# Shaping a minibinder for an actinomycete transcriptional regulator

The target is a transcriptional regulator from Actinomycetes, or possibly one domain of it.

Target sequence: MTETPTSSDTGSAHGGPPMKPLTAAKKLAIYLPAAPAEFRETPLSHDAFVALQKDPPEWLRTLWREGPHPRPEVARRLGVTIAALKRNDLDRPLTSEEISRLLAAPPEWLTAERRQFAEQKGAAAADDADTGDSTPDDGPGAAAAAGR

Starting minibinder, 73 residues: SKRRLIRGIRRAIRLLERVQSGPWYRNDPELRRLRRDLRRLLRRVEAGPVTRRILRRWEDLDATAEDDYGDDD

Modelled complex:
Amino acid sequence: MTETPTSSDTGSAHGGPPMKPLTAAKKLAIYLPAAPAEFRETPLSHDAFVALQKDPPEWLRTLWREGPHPRPEVARRLGVTIAALKRNDLDRPLTSEEISRLLAAPPEWLTAERRQFAEQKGAAAADDADTGDSTPDDGPGAAAAAGR
Amino acid sequence: SKRRLIRGIRRAIRLLERVQSGPWYRNDPELRRLRRDLRRLLRRVEAGPVTRRILRRWEDLDATAEDDYGDDD
Repeated sequence: MTETPTSSDTGSAHGGPPMKPLTAAKKLAIYLPAAPAEFRETPLSHDAFVALQKDPPEWLRTLWREGPHPRPEVARRLGVTIAALKRNDLDRPLTSEEISRLLAAPPEWLTAERRQFAEQKGAAAADDADTGDSTPDDGPGAAAAAGR
Repeated sequence: SKRRLIRGIRRAIRLLERVQSGPWYRNDPELRRLRRDLRRLLRRVEAGPVTRRILRRWEDLDATAEDDYGDDD
């Protein structure tokens, strides 16, 4: 039986057309305007994107370390939602240093937004619990019968 | 209004379903979680009154859906 090298279109089978720069930037959690011109202007194949993640160049490592970070990454690092940034006129990219200063001396709005975000996460977790699909474990020992 | 909110939530769900069926996000766990959260929110809106907590949750989910997955093509 001869193994077929690829059963479908190589460039399309794994991800269709090349990944647009903004899509790639979103998946990498980087602020596209701060990336090098060739990254900003060149669509990436899926394989090129995977290679970029596995062996990130220095410009990418620098953006991850220092920013400026895009809104979703700013929100994640501050522990708030993207909407919280918009509500509080912080709807712009921030560097890691700016984020660190905010966390070290949080203004009142940030403290309030972080509290509300944590409450929303707690409520969502509670909504996930006991939706009527809990299944009792039939016995932890049955799976351990294989031994070593 | 409640009707407009429901239409907005359903539109966001359809956006994410289209994105997930595409080539780049088929196995994205954050997208799956966001779709689940939007469906859960839709059920709450359909089942009861629209509260301030519901509207704030909608604002948060809508901003995330647009920023992470919105049409940039």

The site takes in a proline-containing loop and its adjoining helix (Pro17 to Lys27), a nonpolar patch (Pro72, Ile82, Ala83) bordered by Arg71 and Arg87, and a helical stretch carrying Glu113, Asp127 and Asp128.

All structures and effects on binding here are computed predictions, not measurements. Each step mutates the working design, the best binder so far.

## 1. N27Y/D68Y

According to the prediction, the N27Y/D68Y variant binds better than the starting design. Asp68 rests against target Pro72, while Tyr68 also reaches Ile82. Position 27 makes no lasting contact in either form, so wider nonpolar coverage by Tyr68 is a plausible but untested cause. Both mutations are kept.

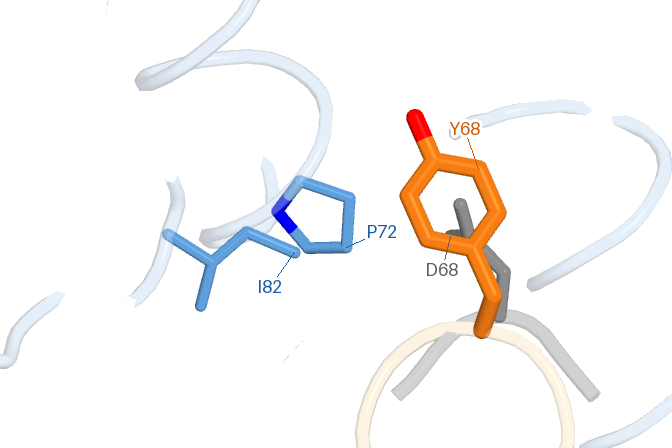
D68Y beside target Pro72 and Ile82, with the old side chain gray, the new one orange and target residues blue. Each close-up shows one of several predicted models, with close polar atoms joined by dashes; the description keeps to bonds found in a majority of the models.

## 2. W24F/D67E

W24F/D67E, placed in the working design, shifts predicted binding favorably. In the binder's loop, Phe24 keeps tryptophan's packing against target Pro18, Met19 and Thr23 and its backbone hydrogen bond to Lys27, but trades packing against Lys27 and His46 for Pro17. In helix 3, the longer Glu67 retains the salt bridge to target Arg71 and contact with Ile82, adding Pro72. The binder also moves, and neither mutation can be credited alone. Both carry forward.

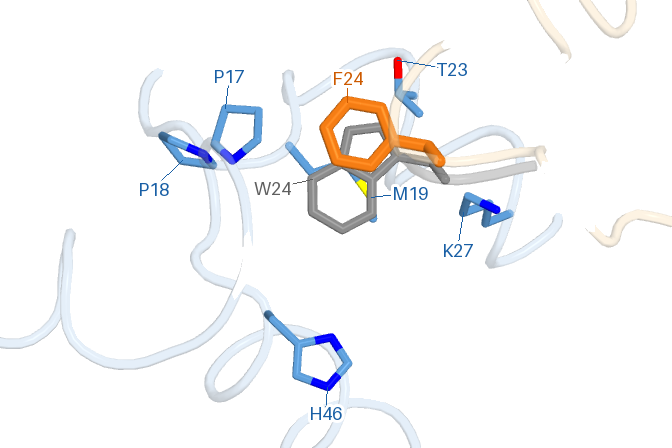
W24F with target Pro17, Pro18, Met19, Thr23, Lys27 and His46.

## 3. Y25D

My read on Y25D is a large predicted loss in affinity. Loop residue Tyr25 lies against target Thr23 and Lys27. Asp25 instead forms a salt bridge with Lys27, while binder Pro23 and Phe24 lose target Pro17. A charge pair apparently cannot replace the ring's packing, and Tyr25 stays.

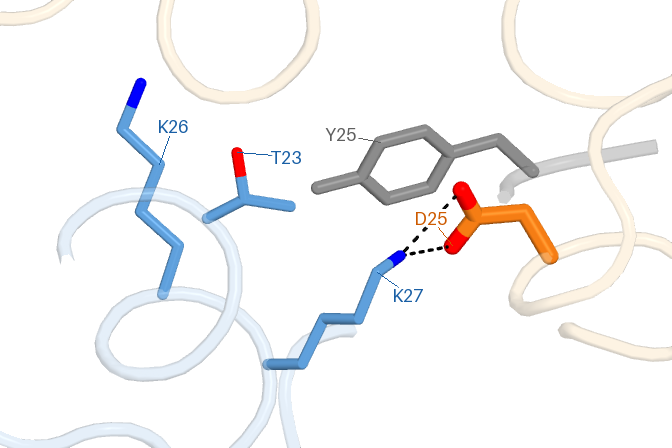
Y25D with target Thr23, Lys26 and Lys27.

## 4. P23R/Y25E

P23R/Y25E seems to diminish modelled affinity greatly. Arg23 only grazes target Pro17, where proline sat snugly, and Glu25 holds none of tyrosine's contacts. Between them, Phe24 loses target Pro17, Pro18 and Thr23, although it gains His46. Flexible, charged side chains probably unsettle this loop. Neither is kept.

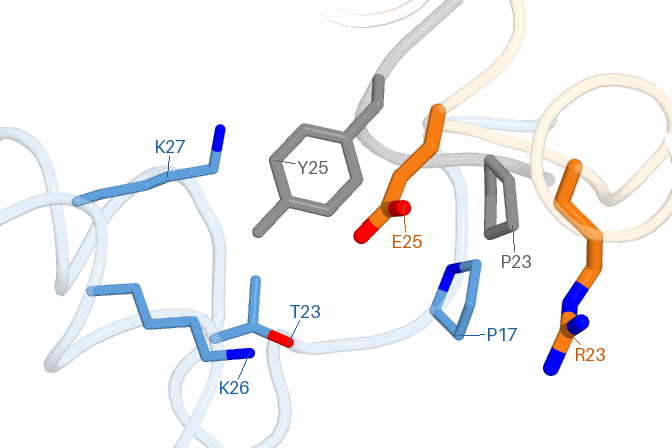
P23R/Y25E with target Pro17, Thr23, Lys26 and Lys27.

## 5. T64I

The T64I form is predicted to grip the target less tightly. In helix 3, threonine and isoleucine alike only brush target Ile82. The binder shifts and its Asp72 gains a salt bridge to target Lys26, so the contacts do not explain the loss. Thr64 stays.

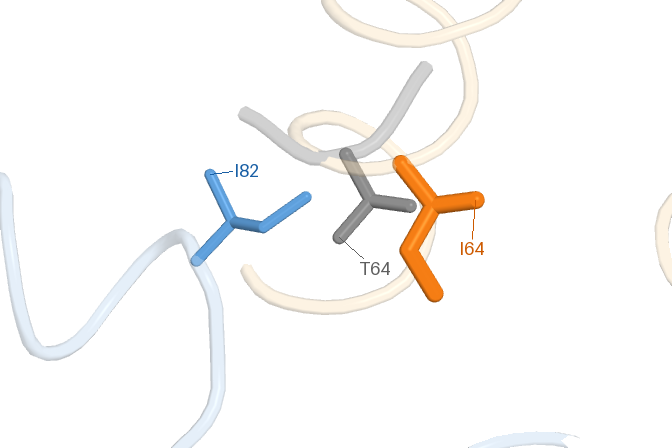
T64I beside target Ile82.

## 6. D60L/E67R

Set against the working design, D60L/E67R shows far inferior computed binding. In helix 3, Asp60 hydrogen-bonds to target Thr81 and Gln120 and pairs with Arg87, while Glu67 pairs with target Arg71. The variant docks differently: Leu60 meets target Phe117, Gln120 and Lys121, and Arg67 meets target Ala75, Arg76 and Phe117, near the like-charged Lys121. Losing both acids probably unmoors the helix. The pair is dropped.

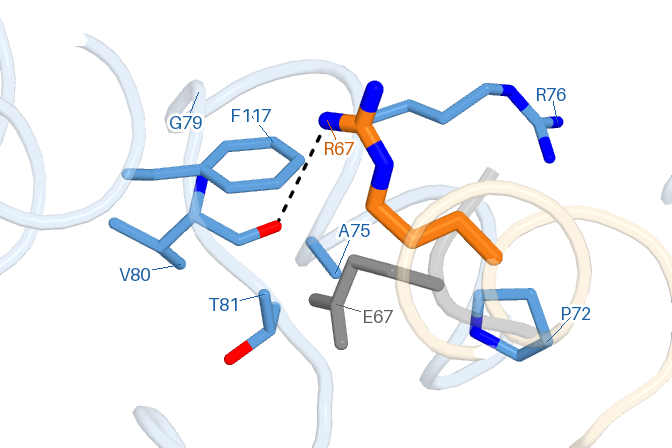
E67R, with the old binder laid onto the new pose, near target Pro72, Ala75, Arg76 and Phe117.

## 7. D60T

According to the prediction, D60T binds far worse than the working design. The variant cannot be placed reliably, so its contacts are unknown. Threonine can hydrogen-bond but lacks the charge to pair with target Arg87. This single change suggests that Asp60, which stays, is an anchor.

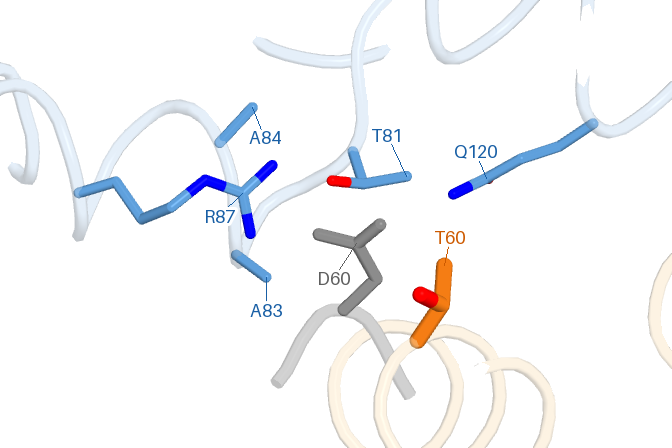
D60T with target Thr81, Ala83, Ala84, Arg87 and Gln120.

## 8. E67L/Y68F

Introducing E67L/Y68F shifts predicted binding unfavorably. In a displaced pose, Leu67 still covers target Pro72 and Ile82 and gains a backbone hydrogen bond to Lys26, but loses the Arg71 salt bridge. Phe68 leaves the nonpolar patch and merely skims target Lys26. Either loss could matter, and both mutations are discarded.

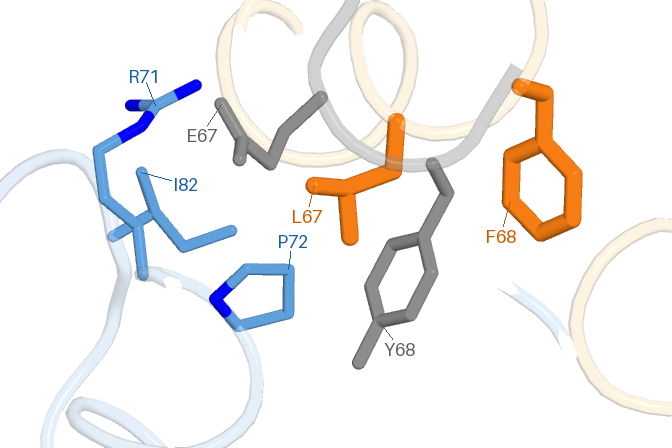
E67L/Y68F with target Arg71, Pro72 and Ile82.

## 9. A63V

For A63V, the prediction reads as probably no real difference. Ala63, in helix 3, sits against target Ile82 and Ala83, and valine adds Lys86. There seems to be room for a slightly larger side chain but no reward, so Ala63 stays.

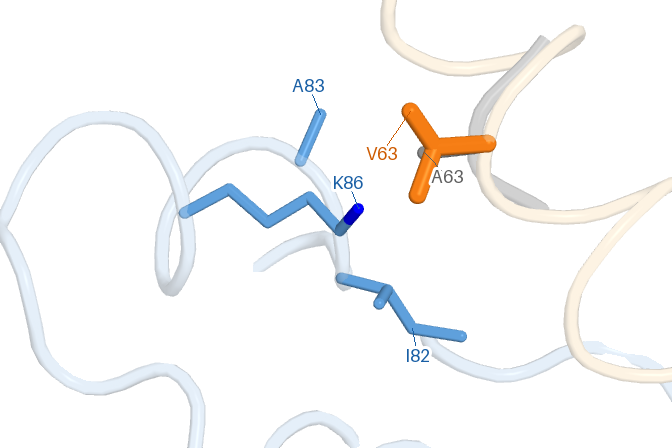
A63V with target Ile82, Ala83 and Lys86.

## 10. P23A/R56M

P23A/R56M appears to lower predicted affinity. Ala23 loses proline's contact with target Pro17. In helix 3, Met56 removes a like-charge approach to target Arg87 but gives up arginine's hydrogen bond to Gln116. The lost contacts may outweigh that relief, though their shares are unknown. Neither mutation is kept.

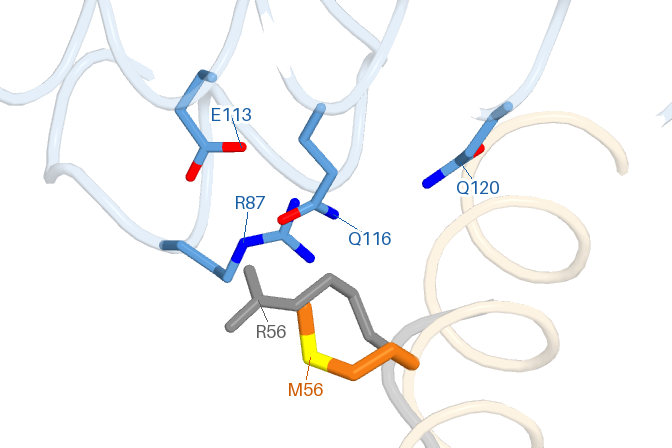
R56M with target Arg87, Glu113, Gln116 and Gln120.

## 11. F24Q/Y68D

The F24Q/Y68D form is expected to hold the target less tightly. The binder shifts, and Gln24 hydrogen-bonds to the backbone of target Pro17 but no longer packs against it or Pro18. Asp68 scarcely reaches target Pro72 and Ile82. Both surfaces plausibly prefer a ring to a small or flexible polar group. The working design stands.

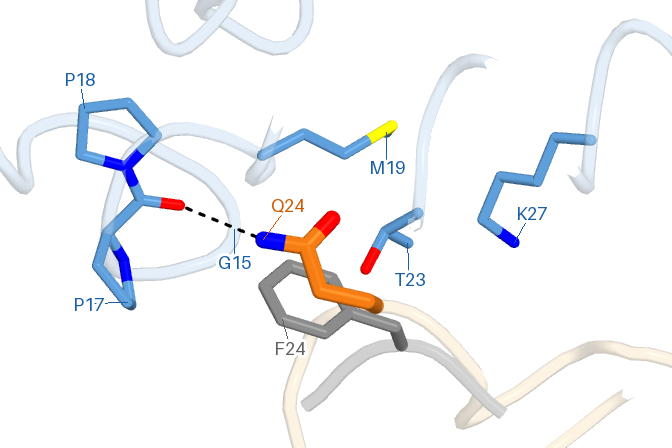
F24Q with target Pro17, Pro18, Met19, Thr23 and Lys27.

## 12. G70D

Compared with the working design, G70D has superior predicted binding. In the binder's tail, Gly70 lightly touches target Lys26, and Asp70 is similarly loose against Lys20, Leu22 and Lys26. Attraction to the lysines or a less flexible backbone may help, though no firm contact explains the gain. Asp70 is adopted.

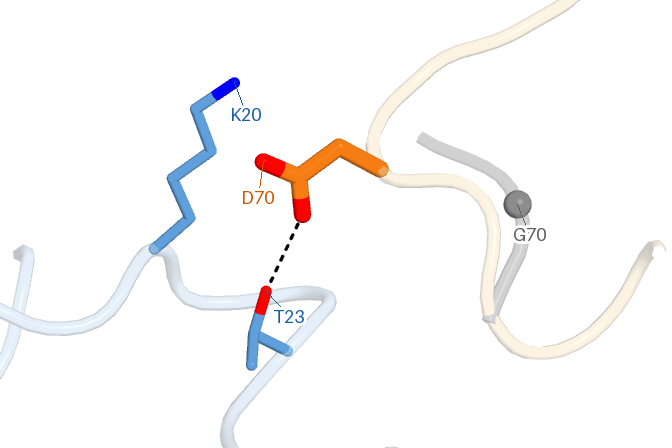
G70D, with the old binder laid onto the new pose, near target Lys20 and Thr23.

## 13. D71E

According to the prediction, D71E binds much like the working design. Tail residue Asp71 grazes target Lys20, whereas Glu71 lies against Leu22 and forms a salt bridge with Lys26. New contacts need not bring a benefit, and Asp71 stays.

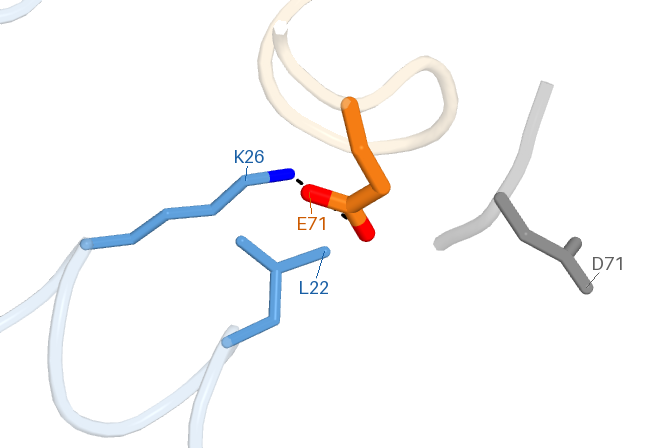
D71E, with the old binder laid onto the new pose, near target Leu22 and Lys26.

## 14. R53M/D60Q

R53M/D60Q shifts computed binding sharply for the worse. No dependable pose emerges. Arg53, in helix 3, hardly contacts target Ala123, while Asp60 engages target Thr81 and Arg87. Given step 7, neutralizing position 60 is the likelier cause, though Met53 may contribute. Both are dropped.

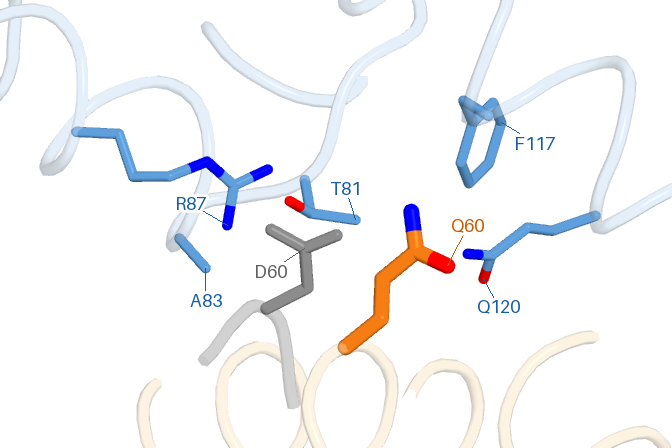
D60Q with target Thr81, Ala83, Arg87, Phe117 and Gln120.

## 15. F24W/P29R

I read F24W/P29R as a large loss in predicted affinity. The binder shifts, and Trp24 exchanges phenylalanine's contacts for a backbone hydrogen bond to target Gln53. Position 29, in helix 2, has no stable contact either way. Tryptophan occupied the original patch in the starting design, so bulk alone is an unlikely explanation; replacing Pro29 may alter how the loop is presented. Neither is kept.

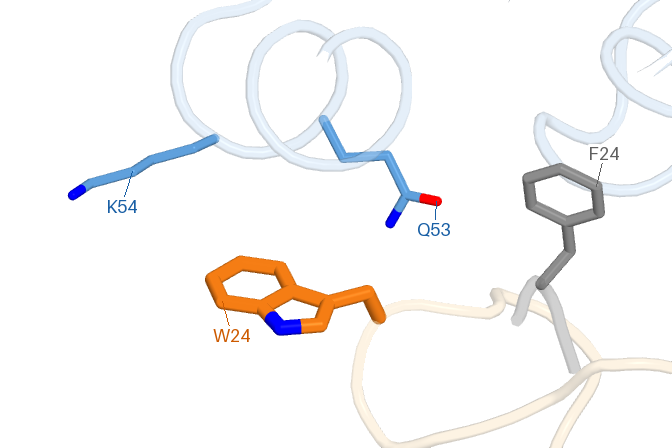
F24W, with the old binder laid onto the new pose, near target Gln53 and Lys54.

## 16. D72L

D72L seems to enhance modelled affinity. Neither residue at this tail position contacts the target consistently, but binder Asp70 gains a backbone hydrogen bond to target Lys20 and settles against Leu22. The benefit is probably indirect, through a repositioned tail. Leu72 carries forward.

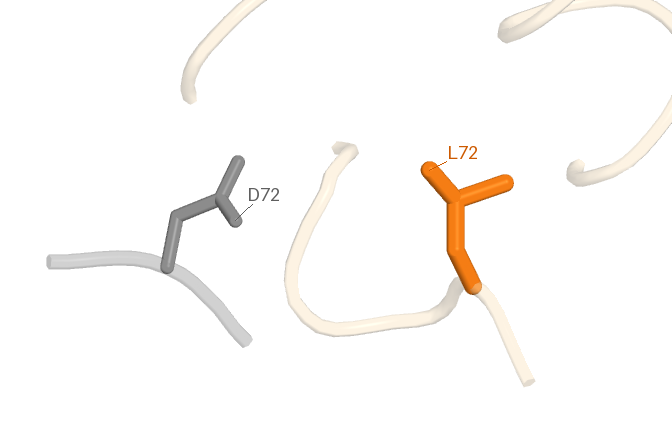
D72L, with the old binder laid onto the new pose and no target residue close enough to draw.

## 17. P29D/D60E

The P29D/D60E form is predicted to grip far less tightly. It has no reliable placement. Glu60 keeps the charge, but its extra methylene may spoil aspartate's fit with target Thr81 and Arg87. Losing Pro29, which has no regular target contact, could also disturb the binder's shape. Both are discarded.

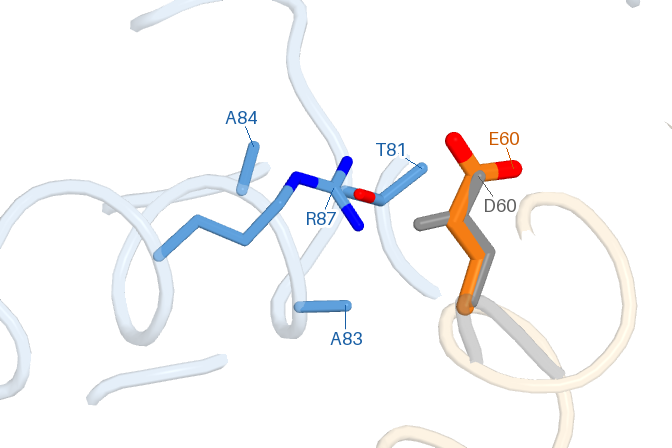
D60E, with the variant laid onto the earlier pose, near target Thr81, Ala83, Ala84 and Arg87.

## What this target wants

The best design combines W24F/N27Y/D67E/D68Y/G70D/D72L and is predicted to bind far better than the start.

Final sequence: SKRRLIRGIRRAIRLLERVQSGPFYRYDPELRRLRRDLRRLLRRVEAGPVTRRILRRWEDLDATAEEYYDDLD

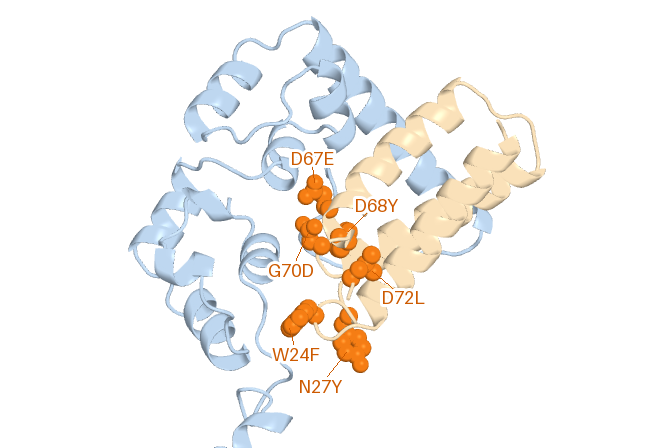
The final complex, with the target pale blue, the binder pale orange and side chains that differ from the start as orange spheres.

The predictions favor acids on helix 3 facing the target's arginines: above all Asp60, at target Thr81 and Arg87, along with Glu67 at target Arg71. Binder Glu59 and Glu66 add salt bridges to target Arg87 and Lys86. Alanine or valine suits position 63. Tyrosine is favored at 68, although it changes only in pairs and is not among the final steady contacts.

In the binder's loop, they favor the rings of Pro23, Phe24 and Tyr25 against the target's Pro17 to Lys27 segment. In the tail, they favor Asp70 and an acid at 71 near target Lys20 and Lys26, followed by leucine. Binder Arg33, Arg36 and Arg40 pair with target Asp137 and Asp128, though no step tests them.

The changes to avoid are replacing Asp60, making position 25 acidic and putting isoleucine at 64. Paired mutations also argue for caution in removing Pro23, Pro29 or the acid at 67.